Target: HTH arsR-type domain-containing protein; the sequence may be one domain of it: MVQKRDNMELGIVGLLLKADNHVRGIAKKLDESHSTVLRKLNSLTKENVVDSRREGKNKIFFLKDNFFSRSYILQAELHKLAKLLRRHPELGVIFEEILKKTDEGLIVLFGSYAKGLAKKGSDIDIYIETKSRNIKKIIEGIHSKINVKIGTFDVKSPLIKEIIKDHVIIRGIEVFYEKQILE

Starting binder, a minibinder: MTDAEMLAAENEILALLSQGREAEARAAFVRLYRALHGNDGGEDSEEEREELEDRWEIIVEFFRRRRRQ

Computed backbone of the complex, before any changes:
């Protein structure tokens, strides 16, 4: 039986990937009612995807680390990519070309486009986990706005910390999370 | 709009560009953009027109660079 996924549930998971939060904060970010968000959080709790803790007077929700939450996390990351491409359809042709020109297993959008802050003149910031300067040159050749960063996925580096915080994964969602576990 | 419909629309835009039909390609992009953002009956502000132009310029440069390869 195919498990159905709720876009609001995936939005909630996406927000909790960035930071633990309470119902009011989540509702504000999604522009949804408090009661609707609480209902979804309770459903995700029953499915063993999220849990909560008390911090003073606030009930703070967070993602659990188990098989059930990992399935939702994968779908939330895919949902982020789909949502980005609908907001910025002009990036679709660029991302398809990136995927055609390299087989590298981890390719991640970061910077202003990933943050939802892109405007006229914004670069398209791409991280590729590779040591190959040739791949950097090839991908930057696709468009003048593309800025490629290459290197090892080092969770201690400022660049990778920024990417973990705000990103849209083009390829390698499972690799992205596996590398954070081993660190 | 489904992911398949969006991809087909982008491929149509590129096909029109390859045929030298830039005005038609731009019109197709504007239709795609409006379909995705749900602004069917809203007025076009100066900012909205500028944003559409900036996004269109991204597609045009992509196409021109790909053609040179």
């Amino acid at each position: 039986m195919v498990q159905k996924r709720d876009n609001m549930e995936l939005g909630i998971v996406g927000l909790l990937l960035k930071a633990d939060n309470h119902v009011r904060g989540i509702a504000k970010k999604l522009d949804e009612s408090h009661s609707t968000v609480l209902r979804k959080l309770n459903s995700l709790t029953k499915e063993n995807v999220v849990d909560s803790r008390r911090e003073g007077k606030n009930k703070i929700f967070f993602l659990k680390d188990n098989f059930f939450s990992r399935s939702y996390i994968l779908q939330a990351e895919l949902h982020k990519l789909a949502k980005l491409l609908r907001r910025h359809p002009e990036l679709g042709v660029i991302f398809e070309e990136i995927l055609k020109k390299t087989d590298e297993g981890l390719i991640v959008l970061f910077g202003s486009y990933a943050k939802g802050l892109a405007k006229k003149g914004s670069d398209i910031d791409i991280y590729i986990e590779t040591k190959s300067r040739n791949i950097k040159k090839i991908i930057e050749g696709i468009h003048s706005k593309i800025n490629v960063k290459i290197g090892t996925f080092d969770v201690k580096s400022p660049l990778i910390k920024e990417i973990i915080k705000d990103h849209v994964i083009i390829r390698g969602i499972e690799v992205f999370y596996e590398k954070q576990i081993l660190e | 709009m489904t992911d398949a419909e969006m991809l087909a629309a982008e491929n149509e835009i590129l096909a029109l560009l390859s045929q030298g039909r830039e005005a038609e390609a731009r019109a197709a992009f504007v239709r795609l953009y409006r379909a995705l953002h749900g602004n069917d009956g809203g007025e076009d502000s100066e900012e909205e027109r500028e944003e559409l132009e900036d996004r269109w310029e991204i597609i045009v440069e992509f196409f021109r660079r790909r053609r040179r390869q």

Every structure and every effect described here was computed by a structure prediction model, and none has been confirmed by experiment.

### Leu7→Arg

The first mutant changed helix 1 of the binder. Leu7 made no steady contact with the target in the starting design, which was the first incumbent, meaning the best design so far. The swap put a long, positively charged side chain where a greasy one had been.

The result was a large predicted loss, and the incumbent stayed. The model could not place this mutant on the target with confidence, so there are no new contacts to read. The old contacts do not explain the result either. One possibility is that a bulky charge disturbed the binder's own packing.

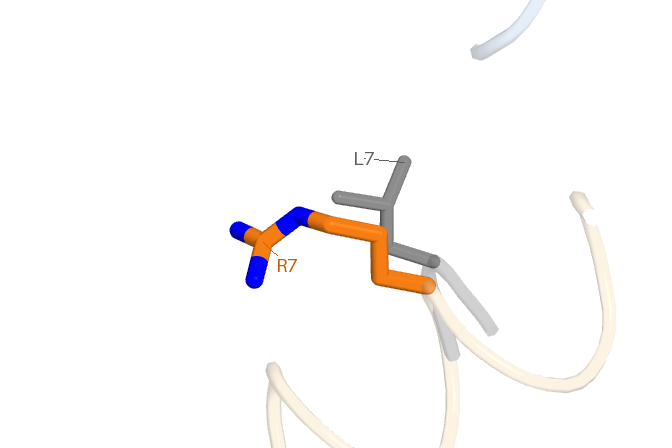
Leu7→Arg, with the old side chain in gray and the new one in orange, laid onto the earlier design's pose; target residues would be blue, but none is close enough to be drawn. Here and below, any dashes link polar atoms that lie close in one sampled model; the text follows the consensus of the predictions, so the two can differ.

### Phe29→Leu

Phe29 sits on helix 2 of the binder, where its ring packed against the target's Pro89. The swap kept the side chain greasy but made it smaller and removed the ring.

This is expected to hurt badly, so the starting design remained the incumbent. No trustworthy placement came back for the mutant. Leucine offers less surface than phenylalanine and no aromatic face, which may be why it was a poor substitute beside a proline.

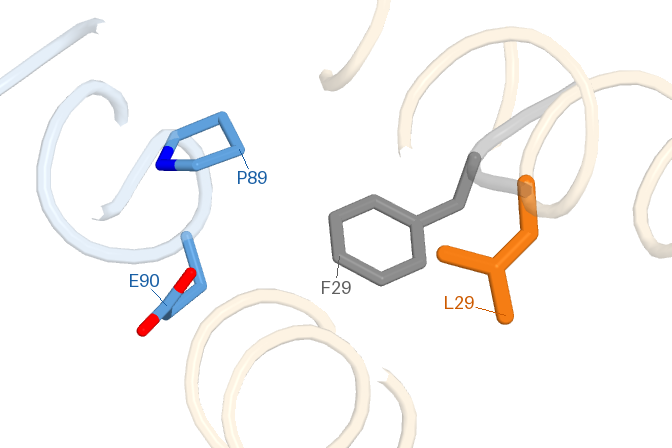
Phe29→Leu laid onto the earlier design's pose, with the target's Pro89 and Glu90.

### Asp3→Leu

Asp3, near the start of helix 1, formed a salt bridge with the target's Arg86. The swap gave up that charge pairing for a greasy side chain.

The model returned a plain predicted gain, and the mutant became the new incumbent. Leu3 packed on the target's Ala82 and Leu85. Nearby, Leu7 now packed on Gly92, while Glu10 packed on Val93 and its side chain hydrogen-bonded to that residue's backbone. Met6 lost its contact with Arg86, and Phe29 lost its contact with Pro89. The likely reason is that leucine matches the nonpolar side chains of Ala82 and Leu85, which outweighed the lost salt bridge.

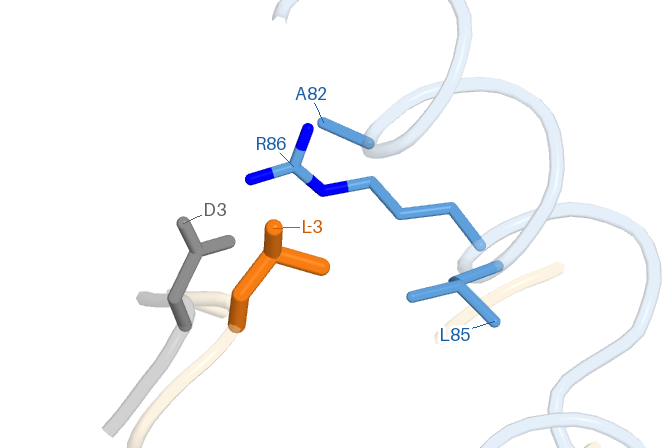
Asp3→Leu, with the target's Ala82, Leu85 and Arg86.

### Met6→Phe/Arg65→Gln

This mutant carried two swaps. Met6, on helix 1, packed on the target's Leu85 and Pro89. Arg65, on helix 3, packed on His143 and Ser144, and its side chain hydrogen-bonded to the backbone of Gly141.

Together they gave a predicted loss, and the incumbent held. Phe6 kept its old contacts and added Gly92. Gln65 kept the bond to Gly141 but packed on Ile142 instead of His143 and Ser144. Elsewhere, Leu7 came away from Gly92 and Gln69 lost its hydrogen bond to Lys101. Glutamine is shorter than arginine and uncharged, which may account for the lost reach, but the pair cannot be separated.

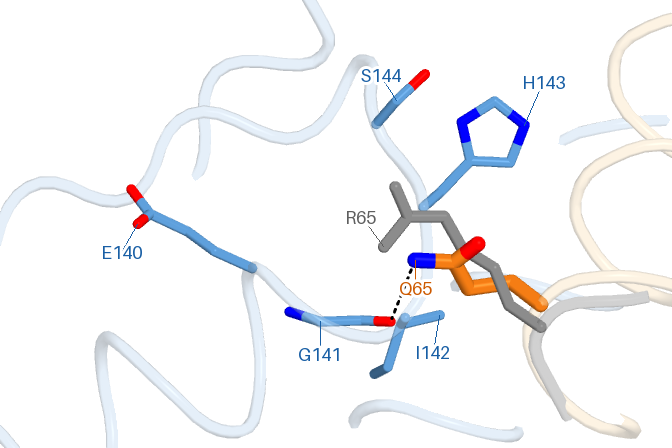
Arg65→Gln, with the target's Glu140, Gly141, Ile142, His143 and Ser144.

### Leu3→Arg

Here position 3 changed again, starting from the incumbent's leucine, which packed on the target's Ala82 and Leu85. The swap replaced it with a positively charged side chain.

A large predicted loss followed, and Leu3 stayed. The mutant had no confidently modelled position on the target. Arg86 lies close by, so a second positive charge would probably be repelled there, and arginine also gives up leucine's purely greasy character.

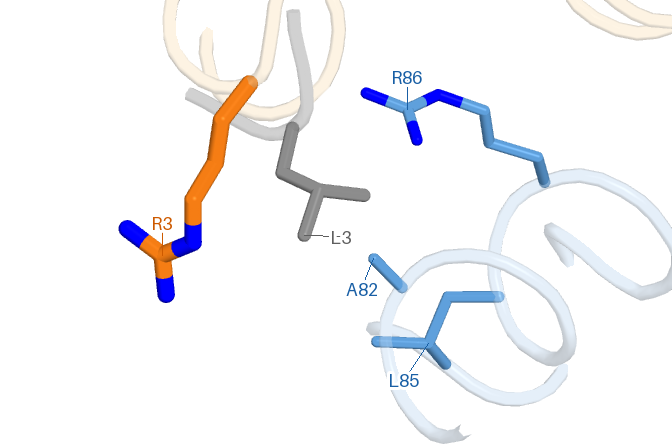
Leu3→Arg laid onto the earlier design's pose, with the target's Ala82, Leu85 and Arg86.

### Ile59→Leu/Glu61→Asp

Both swaps fell on helix 3. Ile59 packed on the target's Glu90. Glu61 packed on His143 and Ser144, and its side chain hydrogen-bonded to Ser144, both to the side chain and to the backbone.

The model saw essentially no change, so the incumbent was kept. Leu59 only grazed Glu90 and Val93. Asp61 kept its hydrogen bonds to Ser144 and gained one to His143, though it no longer packed on Ser144. Asp54 lost a salt bridge with Lys120, and Ile58 lost its packing on Lys145. Both swaps were conservative, one greasy residue for another and one acid for another, which fits the flat result.

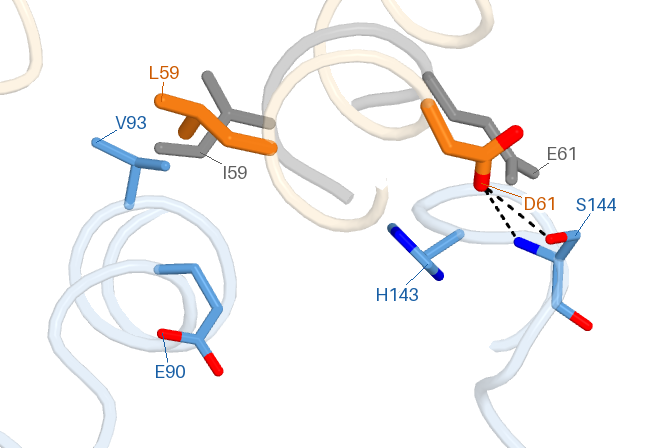
Glu61→Asp and Ile59→Leu, with the target's Glu90, Val93, His143 and Ser144.

### Glu10→Leu/Phe62→Val

Glu10, on helix 1, packed on the target's Val93 and hydrogen-bonded through its side chain to that residue's backbone. Phe62, on helix 3, packed on Val93, Ile94, Glu97 and Ile142.

Again there was no meaningful predicted change, and neither swap was carried forward. Leu10 packed on Pro89 instead of Val93. Val62 kept all of the old contacts and added His143. Around them, Ile58 gained Ile94 but lost its backbone hydrogen bond to His143, and Leu7 lost Gly92. Valine is smaller than phenylalanine but still greasy, which may be why it held its place. Any opposing effects of the two swaps would be hidden here.

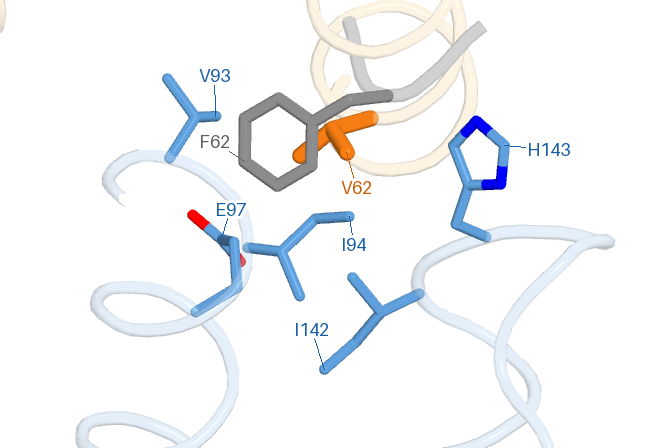
Phe62→Val, with the target's Val93, Ile94, Glu97, Ile142 and His143.

### Leu7→Thr/Ile58→Asn

Leu7 packed on the target's Gly92 in the incumbent. Ile58, on helix 3, packed on Glu90, His143 and Lys145, and its backbone hydrogen-bonded to His143. Both swaps put a polar side chain in place of a greasy one.

The pair is expected to hurt, and the incumbent was unchanged. Thr7 lost Gly92 and only skimmed Glu96. Asn58 kept every contact of the old isoleucine and added a hydrogen bond to Lys145. Met6 also reached Arg86, and Phe29 reached Pro89. With so much retained, the contacts do not clearly explain the loss. The drop in greasy surface is a plausible cause, but it cannot be assigned to either position.

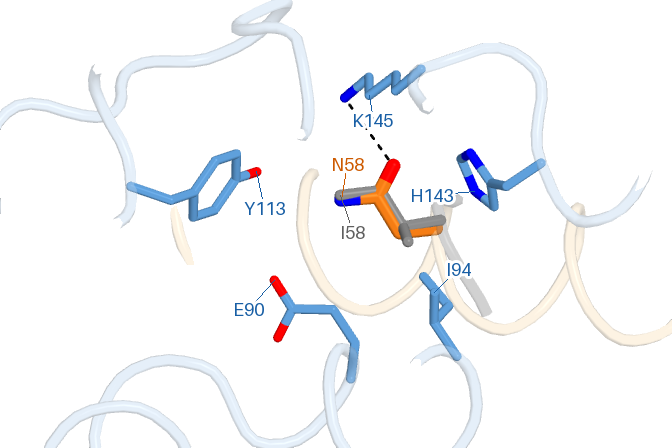
Ile58→Asn, with the target's Glu90, Ile94, Tyr113, His143 and Lys145.

### Met6→Gln/Glu10→Asp

On helix 1, Met6 packed on the target's Leu85 and Pro89, while Glu10 packed on Val93 and held its backbone with a side-chain hydrogen bond. One swap made a greasy residue polar, and the other shortened an acid.

The outcome was a large predicted loss, and both original residues stayed. The model did not settle on a reliable arrangement of the complex. Glutamine's polar end suits Leu85 and Pro89 poorly, and aspartate is shorter than glutamate. Either could have contributed, and this mutant does not show which.

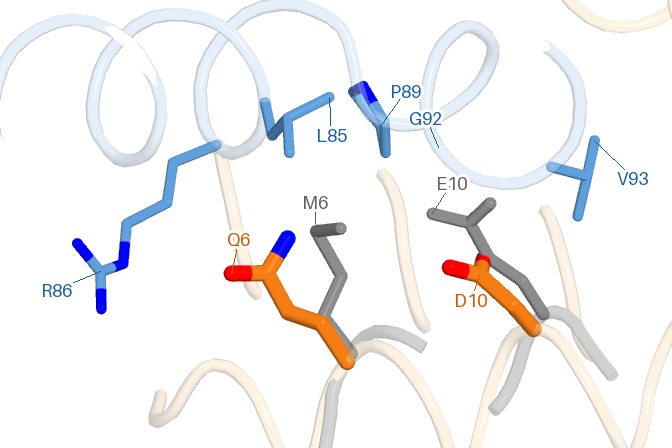
Glu10→Asp and Met6→Gln laid onto the earlier design's pose, with the target's Leu85, Arg86, Pro89, Gly92 and Val93.

### Glu61→Met/Phe62→Leu

These neighbors on helix 3 face different surroundings. Glu61 hydrogen-bonded to the side chain and backbone of the target's Ser144 and packed on Ser144 and His143. Phe62 packed on Val93, Ile94, Glu97 and Ile142.

Changing both is expected to hurt severely, so the incumbent remained. The mutant's placement was too uncertain to interpret. Methionine cannot replace the hydrogen bonds of a charged acid, which is a likely part of the problem. Leucine at position 62 may have mattered too.

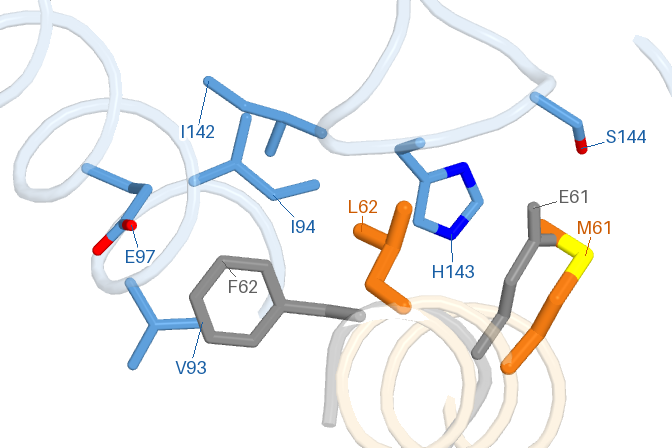
Phe62→Leu and Glu61→Met laid onto the earlier design's pose, with the target's Val93, Ile94, Glu97, Ile142, His143 and Ser144.

### Leu14→Phe/Glu61→Val

Leu14, on helix 1, packed on the target's Val93. Glu61 had its hydrogen bonds to Ser144 and its packing on His143 and Ser144. This mutant enlarged the first side chain and removed the charge from the second.

It brought another large predicted loss, and neither swap was kept. The model had no confidence in how the mutant would sit. Valine cannot form glutamate's side-chain hydrogen bonds, a probable cost, while phenylalanine may have been too bulky beside Val93. The two effects remain tangled.

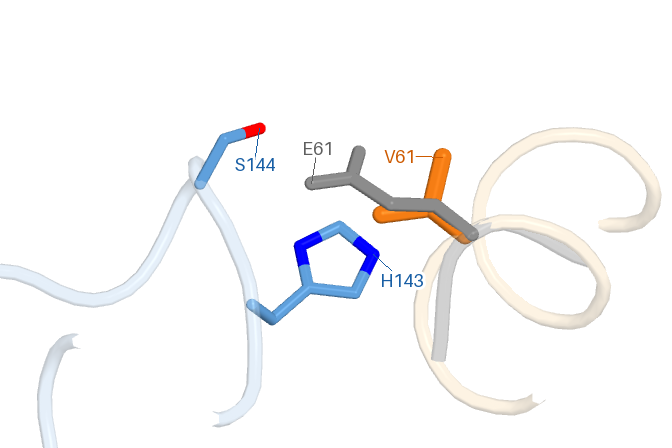
Glu61→Val laid onto the earlier design's pose, with the target's His143 and Ser144.

### Arg55→Val

Arg55 is a busy residue on helix 3. Its side chain hydrogen-bonded to the backbone of the target's Arg87 and to His88, and it both packed on Glu90 and formed a salt bridge with it. Here it was swapped alone for a small, greasy residue.

The model predicted a large loss, leaving Arg55 in place. No dependable pose emerged. Since this was a single swap, the effect belongs to position 55. Valine can make neither the salt bridge nor the hydrogen bonds, which is the likely reason.

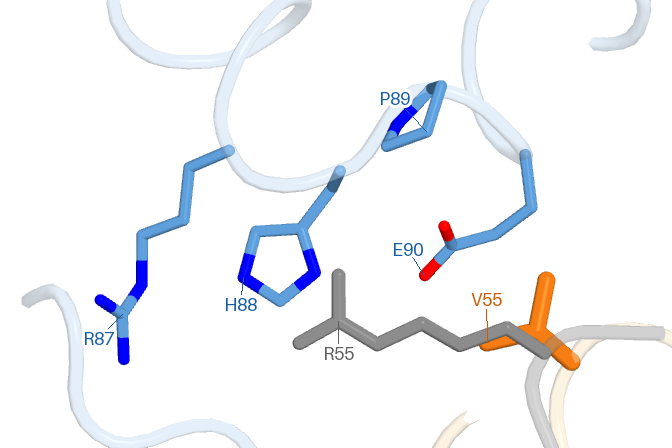
Arg55→Val laid onto the earlier design's pose, with the target's Arg87, His88, Pro89 and Glu90.

### Asp54→Gln/Ile59→Asp

Asp54, on helix 3, packed on the target's Lys120 and paired with it in a salt bridge. Ile59 packed on Glu90. The mutant removed a negative charge at position 54 and added one at position 59.

The pair is expected to hurt a great deal, and the incumbent stood. Its position on the target could not be modelled with confidence. Asp59 would bring a negative charge toward the negatively charged Glu90, so repulsion is a reasonable suspect. The lost pairing with Lys120 could also have played a part.

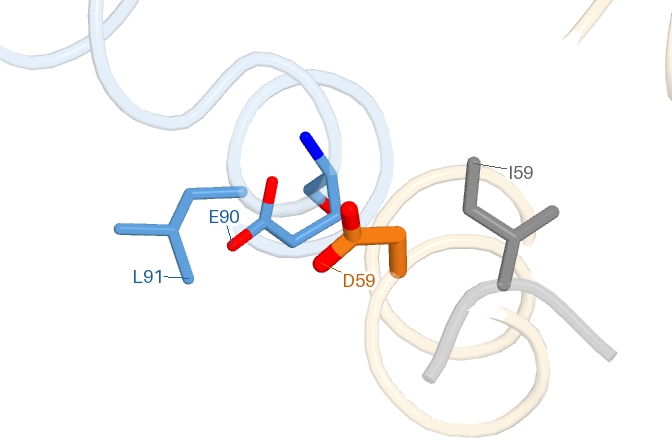
Ile59→Asp laid onto the earlier design's pose, with the target's Glu90 and Leu91.

### Glu10→Asp

This mutant tested the shorter acid at position 10 by itself. Glu10 packed on the target's Val93 and hydrogen-bonded through its side chain to that residue's backbone.

Even alone, the swap produced a large predicted loss, and Glu10 stayed. Asp10 packed on Gly92 and Val93 but lost the hydrogen bond. The rest of the interface shifted too: Leu3 reached Leu78 and Leu81, Met6 swapped Pro89 for Ala82, Leu7 left Gly92, and His37 lost its side-chain hydrogen bond to the backbone of Arg87. Aspartate's shorter side chain probably could not hold the original bond.

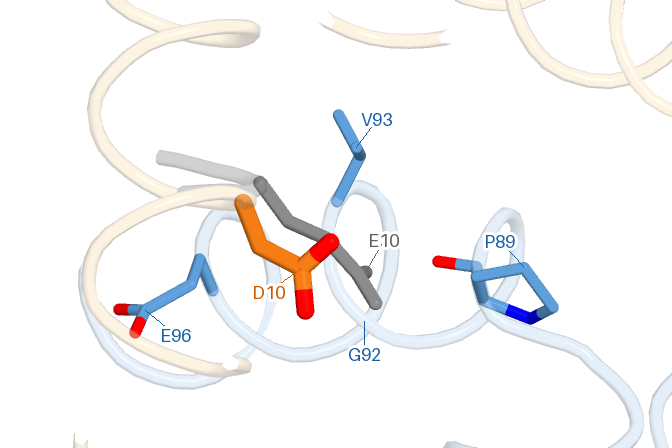
Glu10→Asp, with the old binder laid onto the new pose and the target's Pro89, Gly92, Val93 and Glu96.

### Leu3→Lys/Leu36→Phe

Leu3 packed on the target's Ala82 and Leu85. Leu36, on helix 2, packed on Arg86 and Pro89. The mutant placed a positive charge at the first position and a larger, aromatic side chain at the second.

A large predicted loss was the result, and both leucines were retained. The model gave no firm placement. Lysine, like the arginine tried earlier at position 3, would put a positive charge near Arg86, so repulsion probably contributed. The effect of Phe36 cannot be judged from this pair.

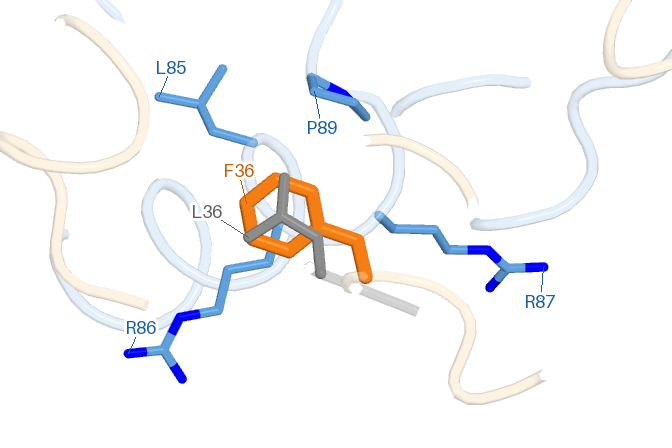
Leu36→Phe, with the target's Leu85, Arg86, Arg87 and Pro89.

### Glu10→Leu/Asp54→Ser

Glu10 packed on the target's Val93 and hydrogen-bonded to its backbone. Asp54 packed on Lys120 and formed a salt bridge with it. Both swaps removed a negative charge, one for a greasy side chain and the other for a small polar one.

Together they brought a plain predicted gain, and this mutant replaced the incumbent. Leu10 packed on Pro89, Gly92 and Val93. Ser54 still packed on Lys120 but lost the salt bridge. The broader greasy contact of Leu10 is a likely source of the gain, though Ser54 may have shared in it. The same leucine had made no difference when paired with Phe62→Val.

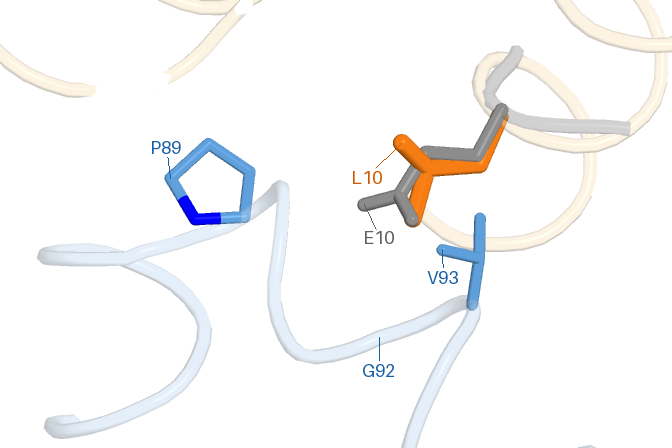
Glu10→Leu, with the target's Pro89, Gly92 and Val93.

### Leu14→Trp

Leu14 packed on the target's Val93, next to the region now covered by Leu10. The swap replaced it with a much larger aromatic side chain.

This is expected to hurt badly, and Leu14 stayed. Trp14 had no steady contact with the target, and Leu10 lost its packing on Gly92 and Val93. Tryptophan is probably too large for this spot, so it gave up its own contact and disturbed its neighbor's.

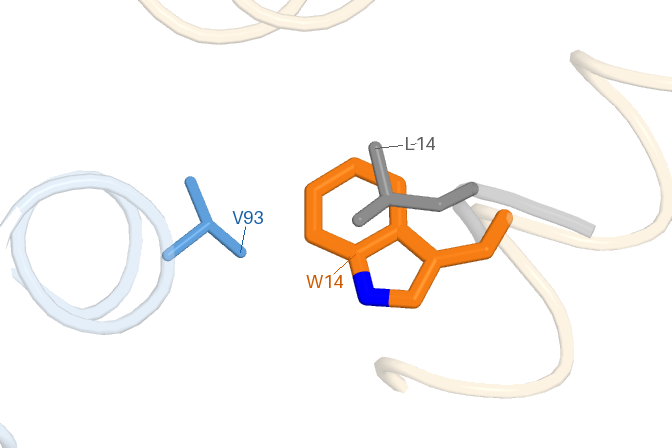
Leu14→Trp, with the target's Val93.

### Gln69→Glu

Gln69, in the loop at the end of the binder, hydrogen-bonded to the target's Lys101. The swap introduced a negative charge.

The model showed no real change, and Gln69 was kept. Glu69 formed a salt bridge with Lys101 but also brought its charge close to the target's Glu97. Attraction to one and repulsion from the other may have roughly cancelled.

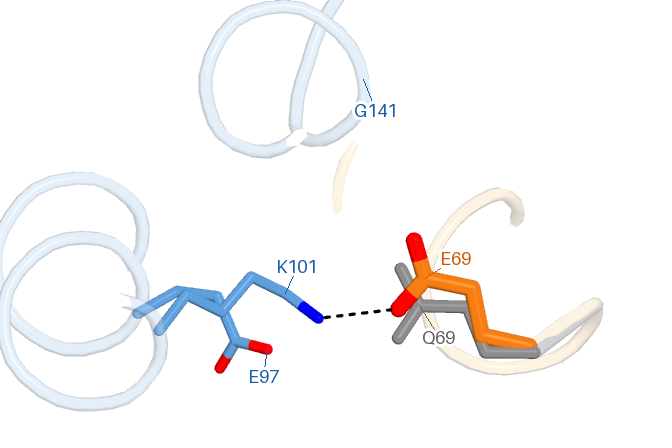
Gln69→Glu, with the target's Glu97, Lys101 and Gly141.

### The final design

The last incumbent is the best design overall. It carries Asp3→Leu, Glu10→Leu and Asp54→Ser, and shows a large predicted gain over the starting binder, with a confidently modelled interface.

Final binder: MTLAEMLAALNEILALLSQGREAEARAAFVRLYRALHGNDGGEDSEEEREELESRWEIIVEFFRRRRRQ

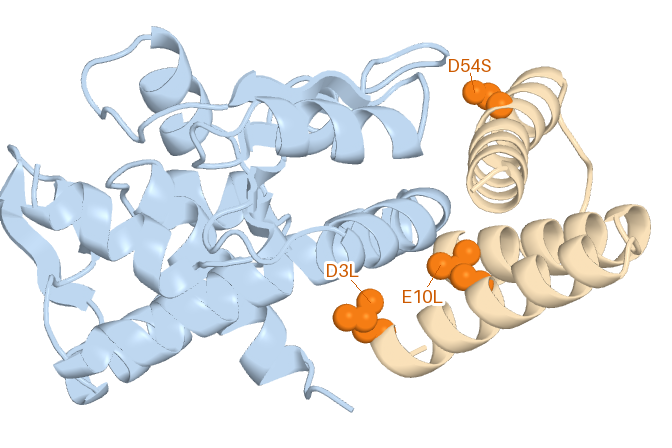
The whole final complex, with the target in pale blue, the binder in pale orange, and the side chains that differ from the start as orange spheres.

### What this target wants from a binder

The predictions favor a greasy helix 1 against the target's Leu85, Pro89, Gly92 and Val93. Leucine at position 3 beat aspartate there, and the positively charged swaps fared badly. Leucine at position 10 looks favorable, but its gain came alongside Ser54. The shorter acid at that position was clearly poor. Leu14 should stay modest in size, since tryptophan alone brought a large loss. Met6 and Leu7 are best left greasy, though the evidence at Met6 comes only from paired swaps.

On helix 2, the predictions favor keeping Phe29. Its contact with Pro89 came and went between models, so the reason is less certain than the loss. Leu36 packs on Arg86 and Pro89, but its only swap was paired.

Helix 3 needs more specific chemistry. Arg55 is the clearest case, with a long, positive side chain that serves Arg87, His88 and Glu90. At position 61, an acid that can hydrogen-bond near Ser144 looks preferable: aspartate was tolerated in a pair, while pairs containing methionine or valine failed. Position 62 wants a greasy side chain facing Val93, Ile94 and Ile142, and position 59 probably should not carry a negative charge near Glu90. The salt bridge from position 54 to Lys120 appears dispensable, because the best design lacks it.

Overall, the predictions favor greasy contact along helix 1 and well-matched polar contacts on helix 3. They warn against positive charge near Arg86, negative charge near Glu90, and oversized side chains beside Val93.